# Editing a minibinder against a bacterial GNAT-family acetyltransferase

Target acetyltransferase: MTPILTISQASCDEDVVAAADLIDSRDDNHHPLDRAALAKARLLLLARLDGRLVGCGAIKAGDGEVAELGYLVVASQYRRLGIGARLTQARIDWARAQGIKLLWATVRAENQASRENLLKAGWQFYGDYLSIRGTGNTIGWYVLPLQQGLDIQALMAGPIGSRTPVSQGRGAHG

Starting binder: MSDNEEFIVIKVPLPKGGTRPEDVEEALKKAIEKAKAEKKKNPKIKKVKIEIYADDKDKPLRTYWIFFL

A model of the two together, with the target as the first chain:
């Protein structure tokens, strides 16, 4: 018997609530979920293993050619099955089909494991910037071009906005 | 799971004007049966993308990603 993982878009309010509950259920996450922001996601994917909700992942709100990945969660008892990677694969595939040119993701600077995983998955380090939330946190920004020949700095000008670069990130606007 | 694992795409057009949830559900069931049959023929298949299309649209109405773990 081979387990089947199905990843599909949220199709109703109950799907959004289920994803939100899953995100909030993480014991190691002290940051409260903004459920209104989740509901506005450009894409919300749910992962089900033989019908059981085991993970989710999103492309955050927006309608442009540059998009942010976020809200990647896998239920702790279902880790080490590659579910997170498959959610990311599905989000990238969807983004390509939509004509999105560039994906970006952020990771706290101290989260070395996540930074290494992004680099291993082919993401490019873009720069470190101070968080706009006023927490003093340094946030690592990573990009994944979906086409060749992109002017990445021009595309990221909007997402970066007026954020203050940290020492290694000051030259990232190339 | 590696992005290099073999996968197939199953494209399923809905009947003309048939975009109700039950039409999508029926199309999905048939596509999953086809995916399982293709997996039996080629055990290297690990991923199946199912694209369900309405009428003559060039973008799928629904996309499903199926992984055989």

The site centres on a target strand. Binder Trp65, Phe67 and Leu69 form backbone hydrogen bonds with target Ile7, Leu5 and Pro3, respectively, while binder side chains reach a target helix bearing Arg86, Ala90, Asp93 and Trp94.

All structures are computed, and outcomes come from comparing modelled interfaces rather than from measurement. Each trial edits the incumbent, the best binder so far.

## Trial 1: p.Met1Arg, p.Leu69Lys

Q: Binder Met1 has no steady contact; Leu69 touches target Pro3 and Leu5. How do positive charges fare?

A: Predicted binding is greatly reduced. Lys69 meets target Ile4 but loses both earlier contacts, suggesting that charge suits this nonpolar patch poorly.

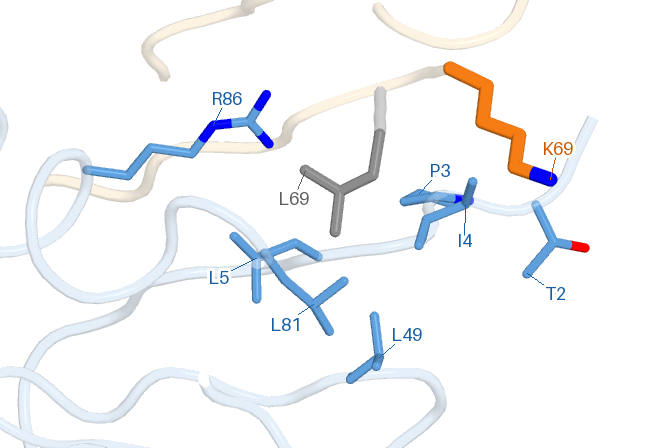
The p.Leu69Lys edit near target Pro3, Ile4 and Leu5, with the old side chain gray, the new orange and target residues blue. Only one of the repeated predictions is pictured each time, with dashes for its possible hydrogen bonds; the text goes by what most predictions agree on, which may be fewer bonds.

## Trial 2: p.Met1Trp, p.Thr63Leu, p.Trp65Asp, p.Phe67Tyr

Q: Binder Thr63 grazes the target strand, Trp65 contacts target Ile7, Leu45, Ala90, Asp93 and Trp94, and Phe67 contacts target Leu5, Ile7 and Arg86. What follows replacing these and Met1?

A: Predicted binding is essentially unchanged, and the incumbent stays. Tyr67 preserves phenylalanine's contacts, but Asp65 keeps only the backbone bond. The contacts do not explain why that loss is tolerated.

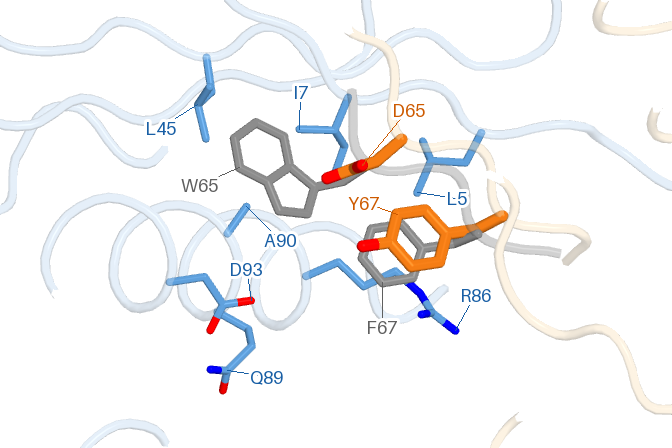
Edits p.Phe67Tyr and p.Trp65Asp near target Ile7, Arg86 and Asp93.

## Trial 3: p.Arg62Glu, p.Thr63Pro, p.Trp65Ile, p.Leu69Asn

Q: Binder Arg62 skims target Ser11, Thr63 skims the target strand, and Trp65 and Leu69 bond to the target backbone. What if all change?

A: The design ranks far worse and has no reliably modelled placement. Proline, lacking an amide hydrogen, may disrupt the binder strand, though its effect is not isolated.

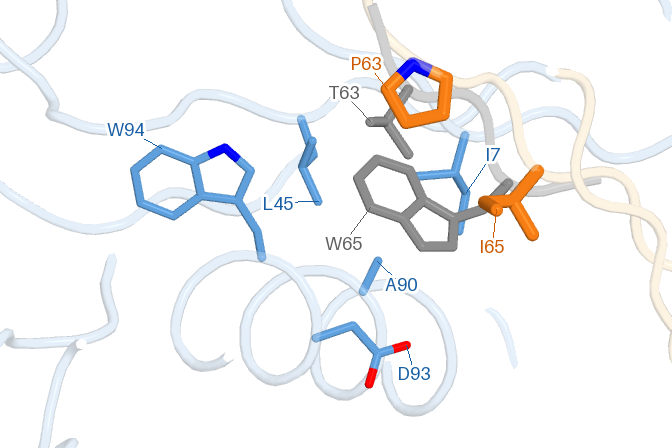
Edits p.Trp65Ile and p.Thr63Pro near target Ile7 and Trp94.

## Trial 4: p.Thr63Gln, p.Ile66Val

Q: Binder Thr63 brushes target Ile7 through Gln9; Ile66 rests on target Thr6. What does lengthening one and shortening the other do?

A: This design is predicted to bind better and becomes the incumbent. Gln63 and Val66 only graze the target, leaving the gain unexplained.

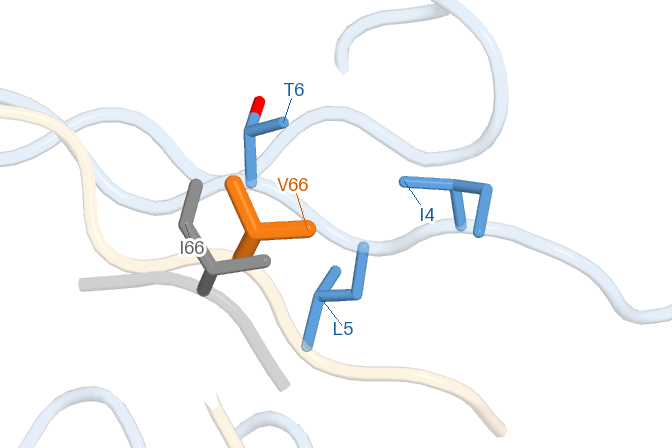
Edit p.Ile66Val beside target Ile4, Leu5 and Thr6.

## Trial 5: p.Phe67Ser, p.Leu69Ile

Q: Binder Phe67 covers target Leu5, Ile7 and Arg86; Leu69 lies against target Leu5 and Leu49. How do serine and isoleucine compare?

A: Predicted affinity is lower. Ile69 retains leucine's contacts. Ser67 hydrogen-bonds to target Arg86 but gives up packing against Leu5 and Ile7, probably the costlier change.

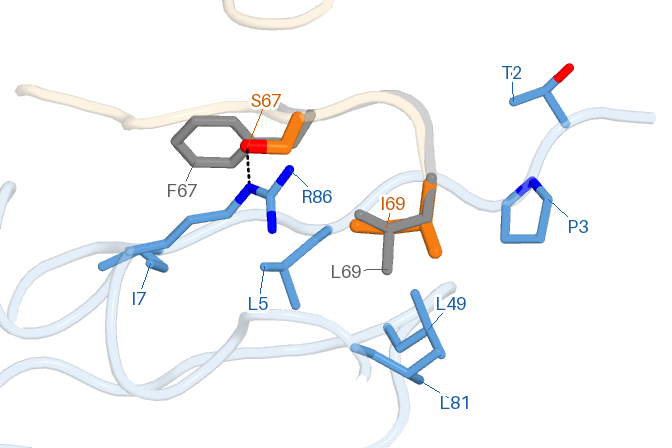
Edits p.Leu69Ile and p.Phe67Ser near target Leu5, Ile7 and Arg86.

## Trial 6: p.Leu28Phe, p.Ile32Leu

Q: In the binder helix, Leu28 lacks steady contact and Ile32 skims target Ile4 and Thr6. What does reshaping them do?

A: Predicted binding is improved, and both edits carry forward. Phe28 reaches target Thr6, while Leu32 grazes target Ile4. The larger ring plausibly fills space beside the paired strands.

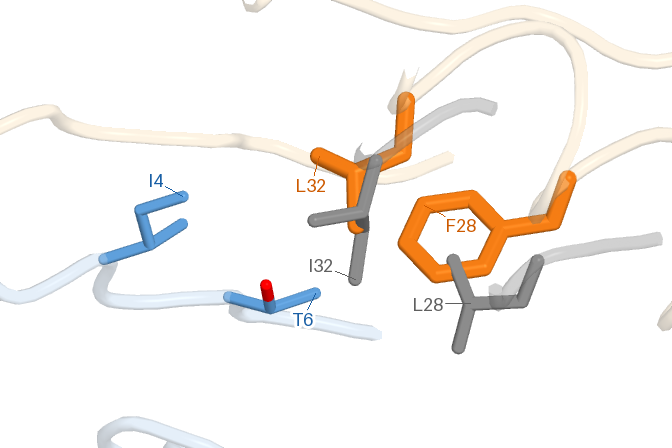
Edits p.Ile32Leu and p.Leu28Phe beside target Ile4 and Thr6.

## Trial 7: p.Arg62Lys, p.Gln63Thr, p.Tyr64Ile, p.Val66Ile

Q: Binder Arg62 bonds to target Gln9's backbone, Tyr64 meets target Thr6 and Ser8, and Gln63 and Val66 make glancing contacts. How does this revised strand fare?

A: It ranks worse. Lys62 loses the bond, and Ile64 keeps only Ser8. Ile66 gains packing on target Thr6 as binder Phe28 loses it, possibly through crowding.

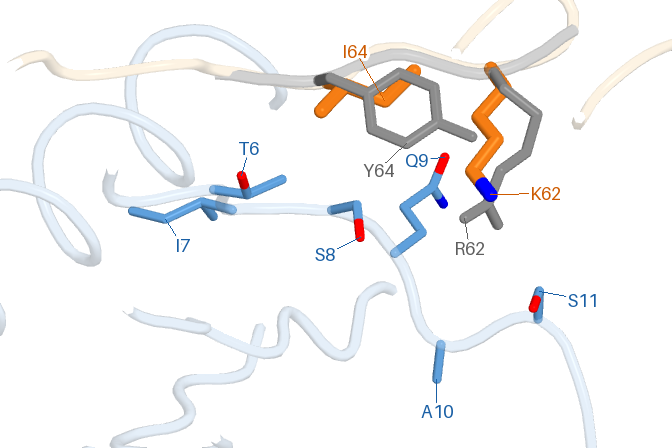
Edits p.Tyr64Ile and p.Arg62Lys near target Ser8 and Gln9.

## Trial 8: p.Glu5Gln, p.Phe68Val

Q: Binder Glu5 brushes target Gln89, and Phe68 rests on target Ile4. What follows removing the charge and the ring?

A: Predicted affinity is much lower. Gln5 has no steady contact, and Val68 meets target Thr2 instead of Ile4. Valine may be too short to cover that hydrophobic side chain.

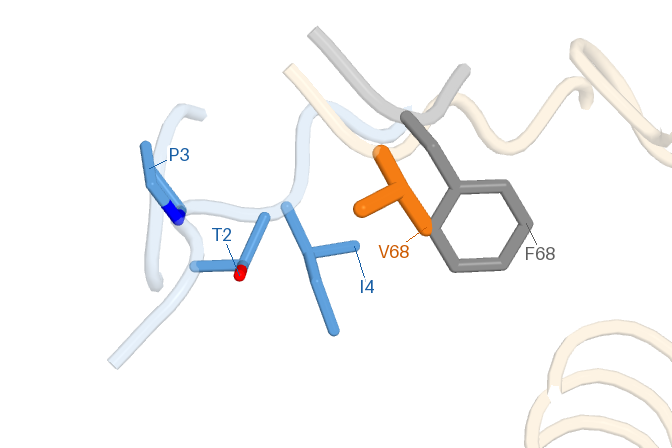
Edit p.Phe68Val beside target Thr2, Pro3 and Ile4.

## Trial 9: p.Phe7Leu, p.Val48Ala, p.Asp55Ser, p.Gln63Thr

Q: Binder Phe7, Val48 and Asp55 lack steady target contacts; Gln63 skims the target's strand and Trp94. What do these edits bring?

A: The design ranks better and becomes the incumbent. Thr63 makes a backbone hydrogen bond to target Gln9, and binder Lys49 replaces Lys47 in a salt bridge with target Asp93. The new bond may help, but so may the noncontacting edits, by adjusting the fold.

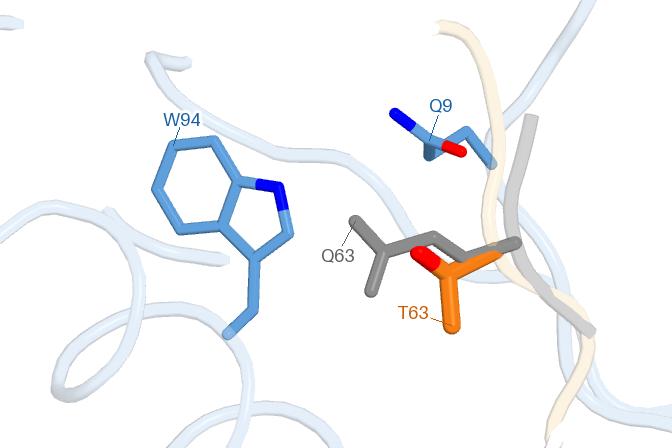
Edit p.Gln63Thr near target Gln9 and Trp94.

## Trial 10: p.Phe28Leu, p.Val66Tyr

Q: Binder Phe28 now only grazes target Thr6, and Val66 skims target Ile4 through Thr6. What if the aromatic ring moves from helix to strand?

A: Predicted binding is sharply reduced. Tyr66 presses against target Ile4 and Thr6, while Leu28 loses touch. Bulk at 66 may fit poorly despite the added contact, or Phe28 may be missed.

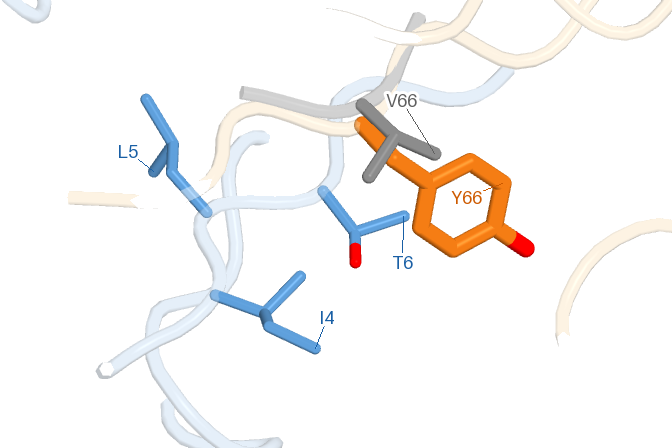
Edit p.Val66Tyr beside target Ile4 and Thr6.

## Trial 11: p.Phe28Trp, p.Tyr64Gln

Q: Binder Phe28 brushes target Thr6; Tyr64 lies on target Ser8. How do a larger ring and an amide fare?

A: The variant ranks far worse. Trp28 contacts Thr6 and Gln64 hydrogen-bonds to Ser8, but binder Arg62 and Thr63 lose their bonds to target Gln9, suggesting that this end of the strand shifts.

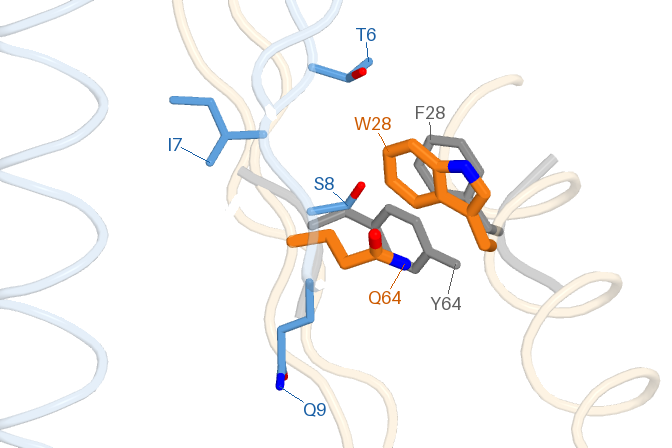
Edits p.Tyr64Gln and p.Phe28Trp near target Thr6 and Ser8.

## Trial 12: p.Asn4Asp, p.Arg62Phe, p.Tyr64Thr, p.Trp65Ile

Q: Binder Asn4 lacks steady contact, Arg62 bonds to target Gln9, Tyr64 meets target Ser8, and Trp65 spans the target's strand and helix. What does replacing them do?

A: The design is predicted to bind far worse. Thr64 contacts target Thr6 and Ser8, but Phe62 merely grazes target Ser11 and Ile65 keeps only its backbone bond. Losing the Gln9 bonds together with tryptophan's packing may be responsible.

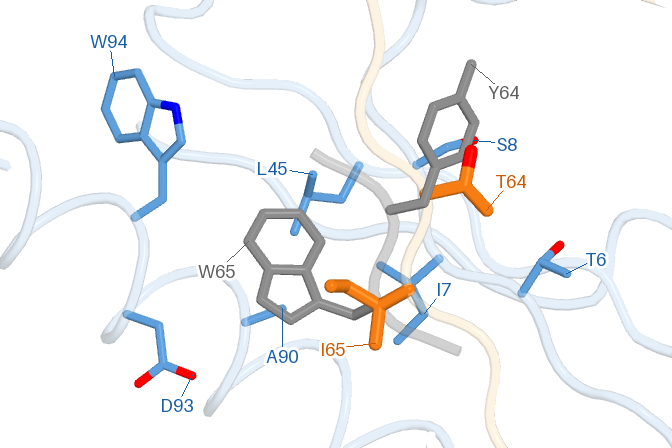
Edits p.Trp65Ile and p.Tyr64Thr near target Ile7, Ser8 and Trp94.

## Trial 13: p.Arg62Tyr, p.Tyr64His

Q: Binder Arg62 engages target Gln9 beside Tyr64's contact with target Ser8. How do tyrosine and histidine compare?

A: Predicted affinity is lower. Tyr62 rests on target Gln9 and Ser11, and His64 bonds to Gln9's backbone. Binder Lys49 and Trp65 lose hold of target Asp93, perhaps outweighing those contacts.

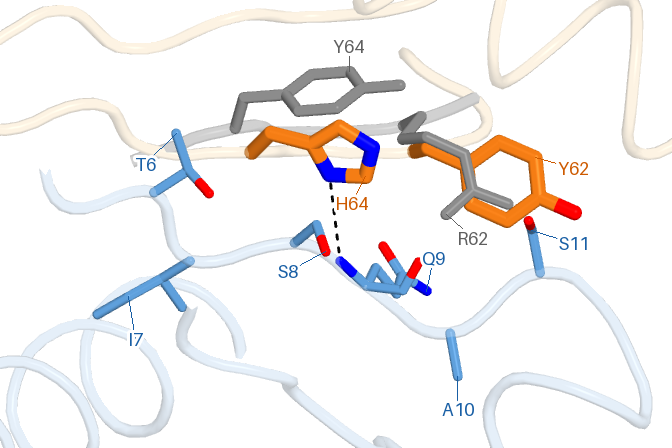
Edits p.Arg62Tyr and p.Tyr64His near target Ser8, Gln9 and Ser11.

## Trial 14: p.Lys36Arg, p.Lys49Asn, p.Arg62Lys, p.Phe67Met

Q: Binder Lys36, Lys49 and Arg62 engage target Ile4, Asp93 and Gln9, respectively; Phe67 covers target Leu5, Ile7 and Arg86. What happens when all change?

A: Predicted binding is greatly reduced. Arg36 and Lys62 keep their partners, but Asn49 loses the salt bridge and Met67 no longer reaches Ile7. Either loss could contribute, although trial 4 improves while losing that bridge.

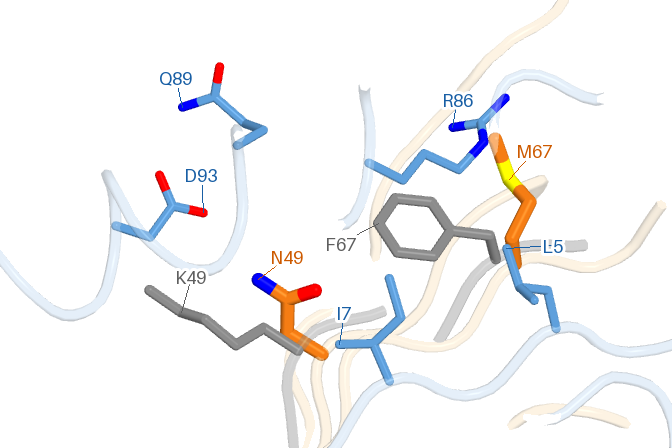
Edits p.Phe67Met and p.Lys49Asn near target Ile7, Arg86 and Asp93.

## Trial 15: p.Tyr64Leu, p.Phe68Met

Q: Binder Tyr64 and Phe68 lie on target Ser8 and Ile4, respectively. How do nonaromatic hydrophobic replacements fare?

A: The design ranks worse. Leu64 still meets Ser8, while Met68 only skims target Thr2 through Ile4. Flat rings may cover this strand more effectively.

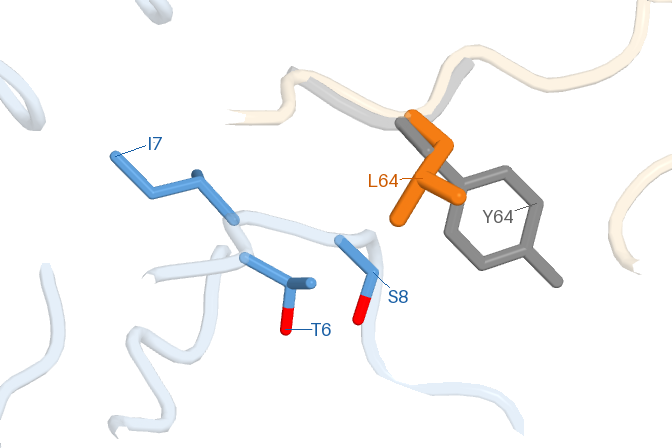
Edit p.Tyr64Leu beside target Thr6, Ile7 and Ser8.

## The resulting design

The overall best comes from trial 9 and is predicted to bind far better than the start. It carries p.Phe7Leu, p.Leu28Phe, p.Ile32Leu, p.Val48Ala, p.Asp55Ser and p.Ile66Val, with position 63 back to threonine.

Final binder: MSDNEELIVIKVPLPKGGTRPEDVEEAFKKALEKAKAEKKKNPKIKKAKIEIYASDKDKPLRTYWVFFL

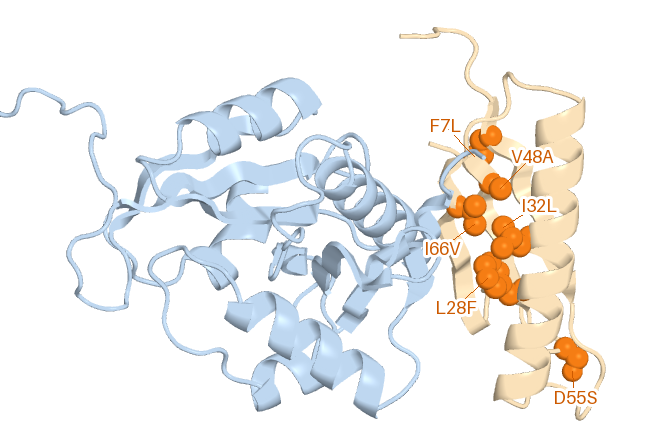
The final complex, with the target pale blue, the binder pale orange and side chains differing from the start as orange spheres.

## What this target wants

Every trial combines edits, so preferences at single positions are inferences. The predictions favor a binder strand whose backbone, at positions 63, 65, 67 and 69, bonds to target Gln9, Ile7, Leu5 and Pro3.

Among binder side chains, they favor Tyr64 over target Ser8, Phe68 over target Ile4, an aromatic ring at 67 reaching target Leu5 and Ile7, and nonpolar Leu69. Compact Val66 and helical Phe28 appear to suit the space near target Thr6, while Arg62 supplies a hydrogen bond to target Gln9. Binder Trp65 and Lys49 engage the target helix, though neither proves indispensable.

The predictions disfavor proline within the strand, tyrosine's bulk at 66, polar residues at 69, and nonaromatic replacements at 64, 67 or 68, even when these create new contacts.